Lecture notes: a helical minibinder against a DUF1801 domain protein

The target is a DUF1801 domain-containing protein from Burkholderiales, and the sequence shown may be only one domain of it. The binder is a 72-residue helical minibinder. Every structure here is modelled, and every outcome is a computed ranking of predicted interfaces, not a measured affinity.

Target sequence: MPATYAAIKRAVIDVVDDFASKDDVVDNYKPSGGKLYDAKTKLITLYINDPVLAMMPIRFNKALRKVAGSGWKNVGSLDLMKKKTIGDLIKLACSAAKVTVSAGEPT
Starting binder: HIISKKEARRKVKELFKKNTPSKKQFKKIFRKIDDKGFKKIYKKVKKETKKKLTIKEFVIKMIELIYQEVFQ

Predicted complex (target, then binder):
Amino acid sequence: MPATYAAIKRAVIDVVDDFASKDDVVDNYKPSGGKLYDAKTKLITLYINDPVLAMMPIRFNKALRKVAGSGWKNVGSLDLMKKKTIGDLIKLACSAAKVTVSAGEPT
Amino acid sequence: HIISKKEARRKVKELFKKNTPSKKQFKKIFRKIDDKGFKKIYKKVKKETKKKLTIKEFVIKMIELIYQEVFQ
């Protein structure tokens, strides 16, 4: 079954949620009726910097392989390094899964 | 030039200290990687630098592999 953008986005957000600092995001953690995490969310506001991104590959690859299947190409810390937003991670995941991202309006 | 093992250990320790939730978690992570484990990972990254890495990239790759070793 081919991977979809929506499935990849969900998986990326779940991994980001695993590594986000819950203690520092208390007031903004899943606000009622609104988006807490979207493609525009800056990773630094969740305290996810390059060292934290270096800790993500094992969980990131595991989660995305389940969604993308046997065609998934593992990513490493050097691929994740300097990513600034959740959208950047989604684009990386789409590339690794060979899923085309429509220009202009990812969310 | 490839960063020395001693300098790599210092930089890796500094970044884990700054980027883990607590000093207790930092000590737990670093205690699970003894000198033999660190040397093994350092050699693995050194071998993989057939592509020359910056010092930052080398240290970031070290963090990835140490985390992987501790948390599988």

The site on the target is mostly helical surface, with loop residues at its edges. Much of it is greasy: P51, A54, M55, P57, L78 and M81. Polar features sit among these, namely the acid D50, N49 and S77. The starting binder meets this surface with helices 1 and 4. From helix 1, L15 and N19 rest on P51, and F16 rests on M55. Helix 4 supplies K56, E57, I60, I63, E64 and Y67. Each mutant below is compared with the incumbent, the best design so far.

The first substitution is K56R, in helix 4. In the starting binder, K56 lies against the target's D50 and M81 and forms a salt bridge with D50. In the predictions, the K56R mutant behaves as a badly compromised binder, so the starting design stays the incumbent. The model no longer places the binder convincingly, so R56 has no reliable contacts to read. Charge is conserved, so the likelier problem is arginine's larger, differently shaped head group.

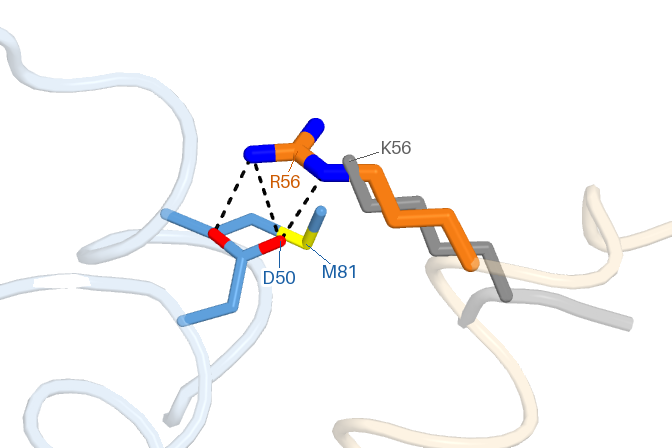
Close-up of K56R, with the old side chain in gray, the new one in orange and the target's D50 and M81 in blue. These views use one predicted model apiece and draw its polar contacts as dashes; the description keeps to bonds found in a majority of the models.

Next is T20N, in the loop after helix 1. T20 makes no lasting contact with the target. We look at T20N, and the predicted call is that it reduces binding; the incumbent stands. N20 makes no lasting contact either. Elsewhere, the binder's Q68 gains the target's I58, while F16 and I63 both lose M55. Those losses fit the result, but how a loop residue causes them is not clear from the contacts.

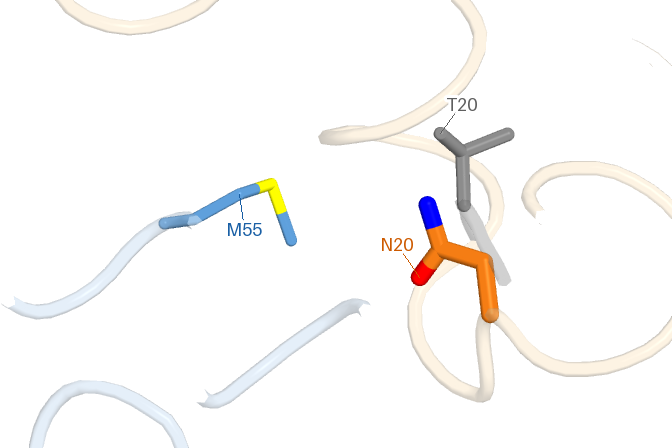
Close-up of T20N, with the target's M55 drawn.

The next mutant carries K61M, in helix 4. K61 only grazes the target's S77. The predicted affinity of the K61M mutant, set against the incumbent, comes out far behind, and the incumbent is kept. The modelled complex loses its definition, so M61 cannot be assigned contacts. The substitution removes a positive charge, but so slight an original contact does not explain so large a drop.

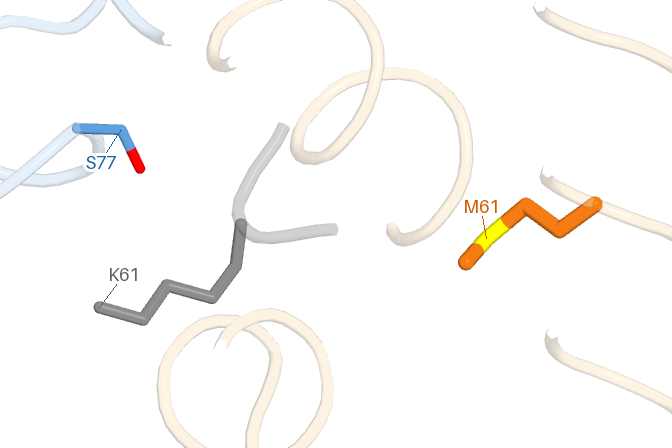
Close-up of K61M, the variant laid onto the earlier design's pose, with the target's S77 drawn.

We turn to E64D, also in helix 4. E64 sits against the target's P57, G76 and S77, and its side chain hydrogen-bonds to both the backbone and the side chain of S77. Per the model, E64D probably lowers affinity for the target, and by a large step; the incumbent is unchanged. No dependable pose remains for D64. Aspartate keeps the acid but is shorter, so it may not reach S77 properly.

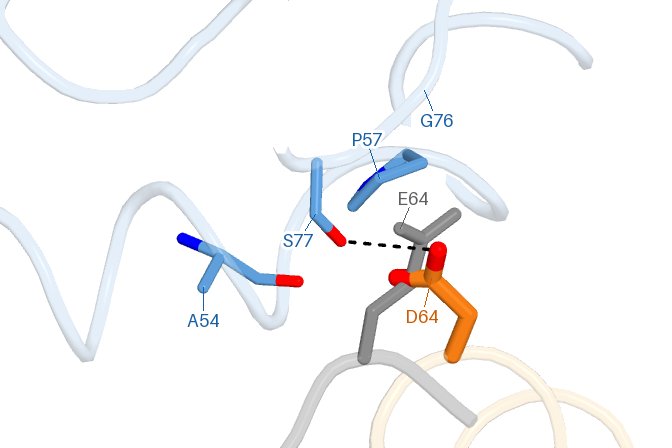
Close-up of E64D, with the target's A54, P57, G76 and S77 drawn.

The same position now takes E64F, replacing the acid that bonds to S77 with a large aromatic ring. Status of E64F: predicted affinity strongly diminished versus the incumbent, which carries on. Again the model cannot settle the complex. Phenylalanine's side chain cannot form hydrogen bonds, so the likely cost is the loss of the polar link to S77.

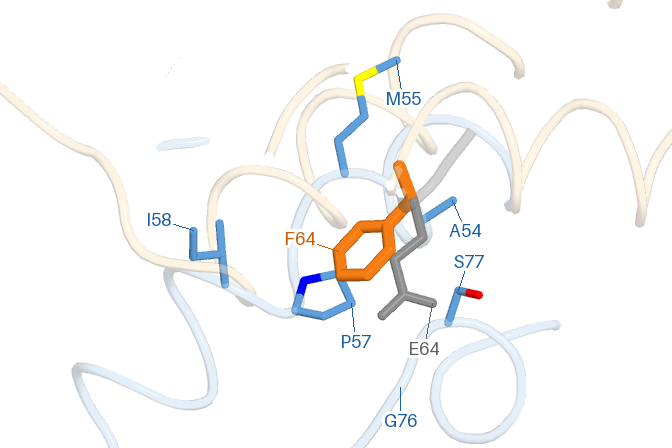
Close-up of E64F, the variant laid onto the earlier design's pose, with the target's M55, P57, I58, G76 and S77 among the residues drawn.

A third substitution here is E64V, which puts a small, greasy side chain where E64 meets P57, G76 and S77. The E64V mutant behaves, in the predictions, as a severely compromised binder, and the incumbent holds. V64 has no trustworthy placement. Like phenylalanine, valine offers no side-chain hydrogen bond to S77, which is the probable weakness.

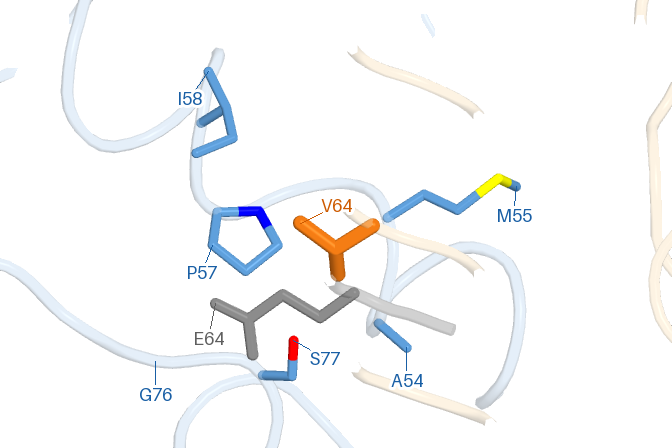
Close-up of E64V, with the target's A54, M55, P57, I58, G76 and S77 drawn.

One turn back along helix 4 is I60N. I60 lies against the target's D50, P51, S77 and M81. We look at I60N, and the predicted call is that it sharply reduces binding; the incumbent does not change. The model gives N60 no firm position. Asparagine is polar, and probably a poor replacement for a greasy side chain beside P51 and M81.

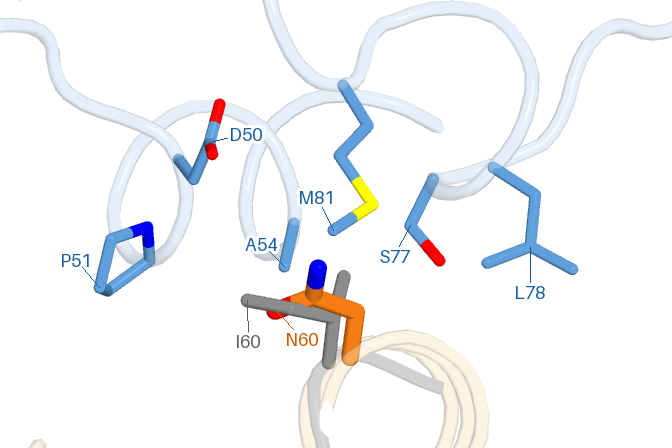
Close-up of I60N, the variant laid onto the earlier design's pose, with the target's D50, P51, A54, S77, L78 and M81 drawn.

At the same position, I60M replaces the branched isoleucine, with its contacts to D50, P51, S77 and M81, by an unbranched greasy side chain. The predicted affinity of the I60M mutant, set against the incumbent, comes out far ahead, so it becomes the new incumbent. M60 keeps D50, P51 and M81 and exchanges S77 for A54. Nearby, I63 exchanges M55 for P51, and Q68 gains I58. Methionine stays greasy while being longer and more flexible, which probably helps it fit here.

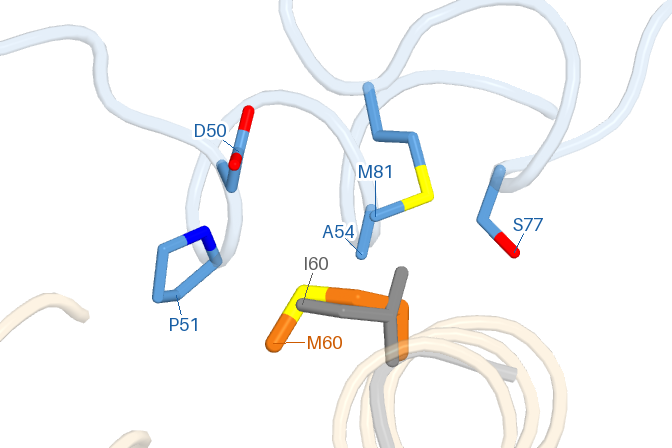
Close-up of I60M, with the target's D50, P51, A54, S77 and M81 drawn.

T20N returns, now alongside M60. In this incumbent, T20 only skims the target's M55. Per the model, T20N probably lowers affinity for the target, this time by a large step, and the M60 design remains the incumbent. N20 skims D24 instead, and Q68 loses its contact with I58. These small changes do not account for the size of the drop.

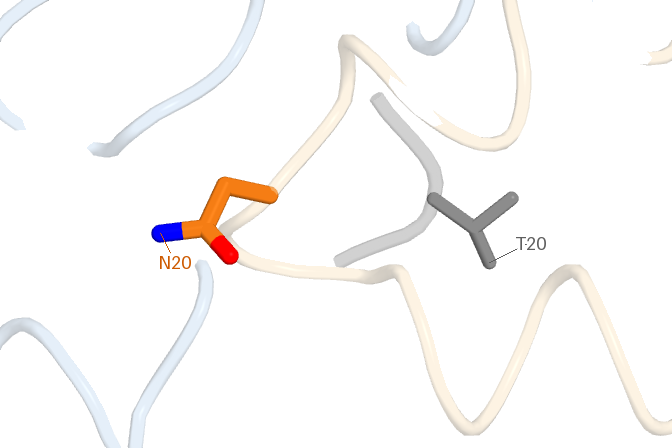
Close-up of T20N in the M60 design, the old binder laid onto the new pose, with no target residue close enough to be drawn.

I63F comes next, in helix 4. I63 now rests on the target's P51 and A54. Status of I63F: predicted affinity strongly diminished versus the incumbent, which is retained. F63 is left without a believable pose. The ring is bulkier than isoleucine, so crowding against P51 and A54 is a reasonable suspicion.

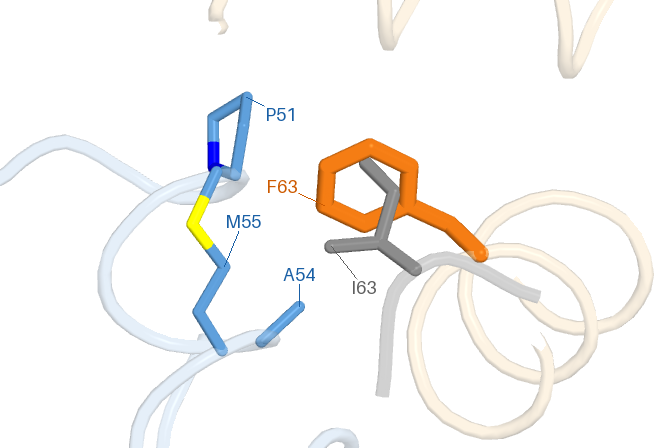
Close-up of I63F, with the target's P51, A54 and M55 drawn.

In helix 1, the substitution is L15Y, at a residue that rests on the target's P51. The L15Y mutant behaves, in the predictions, as a heavily compromised binder, and the incumbent stays in place. Y15 still rests on P51, so the listed contact does not explain the result. Tyrosine's greater bulk may be the trouble.

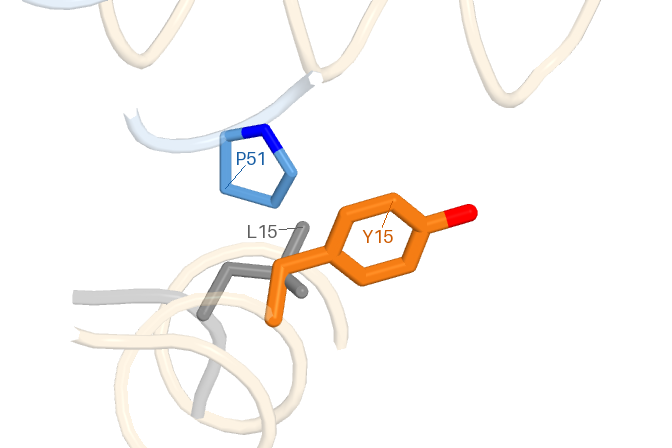
Close-up of L15Y, with the target's P51 drawn.

G37L lies in helix 3, where G37 makes no lasting contact with the target. We look at G37L, and the predicted call is that it enhances binding, by a clear but not dramatic step. It joins M60 in the new incumbent. L37 does not touch the target steadily either, so the contacts leave the gain unexplained; any benefit is presumably indirect.

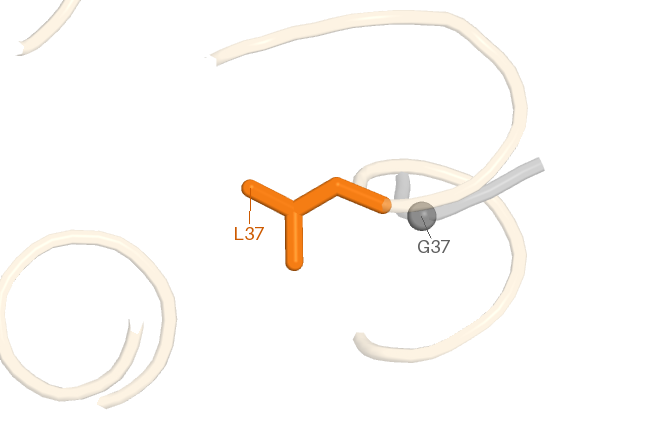
Close-up of G37L, with no target residue close enough to be drawn.

K23Y changes a helix 2 residue that has no steady target contact. The predicted affinity of the K23Y mutant, set against the incumbent, comes out far behind, and the incumbent with M60 and L37 is kept. Y23 makes no steady contact, yet the whole pose shifts. N19 loses both its hydrogen bond to N49 and its packing on P51, P21 loses F19, and F16 gains P51. Removing lysine's positive charge may contribute.

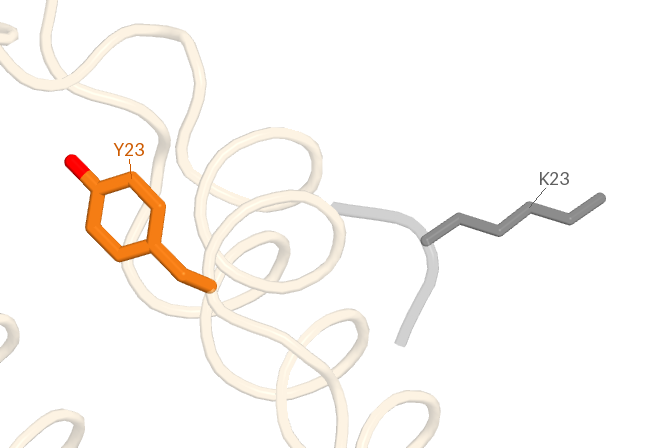
Close-up of K23Y, the old binder laid onto the new pose, with no target residue close enough to be drawn.

E64F is now tried in the newer background, where E64 still touches P57, G76 and S77 and keeps both hydrogen bonds to S77. Per the model, E64F probably lowers affinity for the target, again by a large step; the incumbent survives. F64 has no clear placement. The earlier inference still fits: the ring cannot replace the polar link to S77.

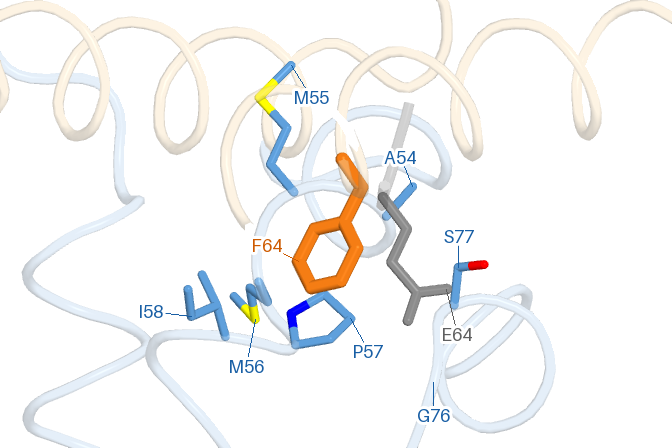
Close-up of E64F in the M60 and L37 design, the variant laid onto the earlier design's pose, with the target's M55, P57, I58, G76 and S77 among the residues drawn.

P21S is in the loop after helix 1, where P21 rests against the target's F19. Status of P21S: predicted affinity strongly diminished versus the incumbent, which stays. S21 merely brushes D23, and the F19 contact is gone. Serine is smaller and more polar, so it probably suits that aromatic neighbor less well.

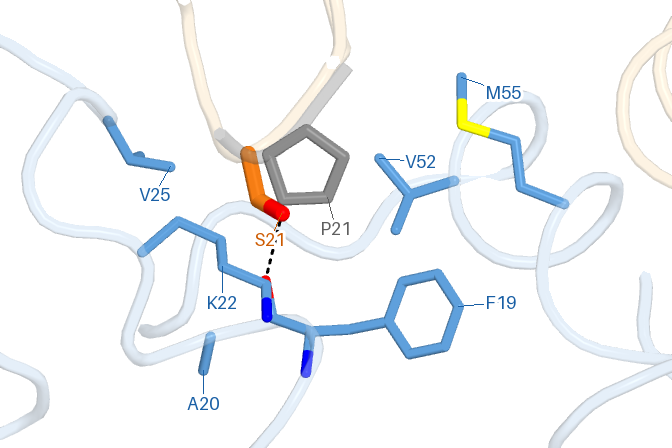
Close-up of P21S, with the target's F19, A20, K22, V25, V52 and M55 drawn.

Y67D is near the end of helix 4. Y67 lies against the target's F19, M55 and I58 and hydrogen-bonds to R59. The Y67D mutant behaves, in the predictions, as a profoundly compromised binder, so the incumbent is unchanged. D67 has no secure pose. A small charged group probably cannot replace an aromatic ring against three greasy residues, even with R59 nearby.

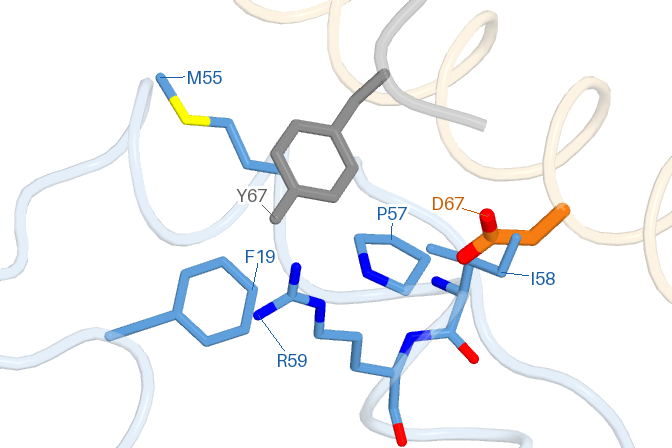
Close-up of Y67D, the variant laid onto the earlier design's pose, with the target's F19, M55, P57, I58 and R59 drawn.

K23E revisits helix 2, reversing the charge of a lysine without steady target contact. We look at K23E, and the predicted call is that it strongly reduces binding; the incumbent remains. E23 makes no steady contact either. The target's acidic D23 and D24 lie nearby, so repulsion is plausible, and losing the lysine's positive charge would also fit K23Y.

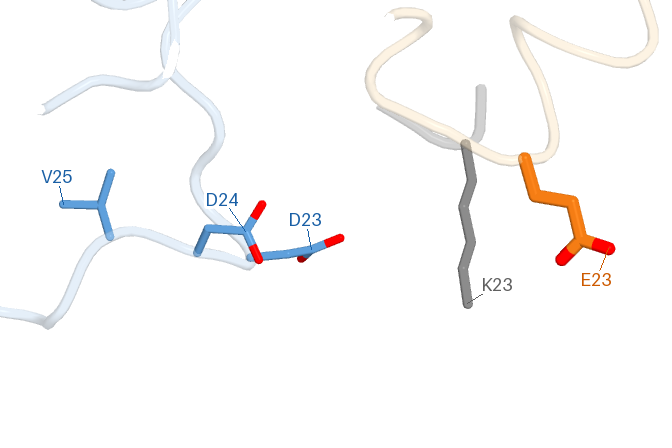
Close-up of K23E, with the target's D23, D24 and V25 drawn.

N19T is at the end of helix 1, where N19 hydrogen-bonds to the target's N49 and rests on P51. The predicted affinity of the N19T mutant, set against the incumbent, comes out far behind, and the incumbent is kept. T19 retains both contacts. Elsewhere, P21 loses F19, M60 leaves P51 for S77 and M81, and K61 gains L78. The local contacts therefore do not explain the drop.

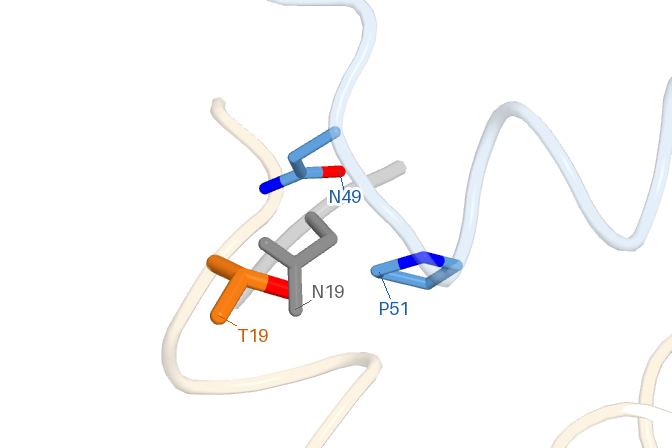
Close-up of N19T, the old binder laid onto the new pose, with the target's N49 and P51 drawn.

The overall best is the design carrying I60M and G37L, predicted to be far better than the starting binder.

Best design: HIISKKEARRKVKELFKKNTPSKKQFKKIFRKIDDKLFKKIYKKVKKETKKKLTIKEFVMKMIELIYQEVFQ

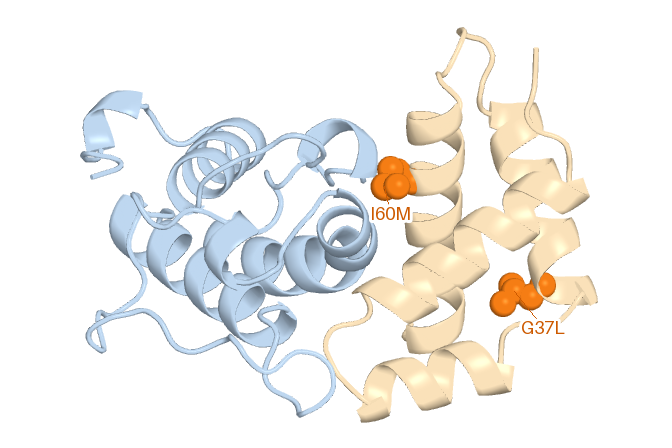
The whole final complex, with the target in pale blue, the binder in pale orange and the side chains that differ from the start as orange spheres.

What, then, does this target want from a binder? The predictions favor a greasy helix 4 face with polar groups at set points. Position 60 favors a long, flexible, greasy side chain: methionine ranks above isoleucine, and polar asparagine far below. Position 63 favors isoleucine over a bulkier ring against P51 and A54. Position 64 favors glutamate, whose acid and length both seem to matter for S77; aspartate, valine and phenylalanine all fall far behind. Position 67 favors tyrosine, which combines an aromatic surface for F19, M55 and I58 with a hydrogen bond to R59. Position 56 favors lysine opposite D50, although arginine is the only alternative tried.

Along helix 1 and the loop after it, the predictions favor leucine at 15, asparagine at 19, threonine at 20 and proline at 21, with the reasons at 19 and 20 still unclear. F16, E57 and Q68 also touch the target, but no substitution tests them. Away from steady contact, keeping lysine at 23 and 61 is favored, as is leucine over glycine at 37. The main things to avoid are polar side chains in the greasy patch, extra bulk at 15 and 63, loss of the acid at 64, and negative charge near D23 and D24.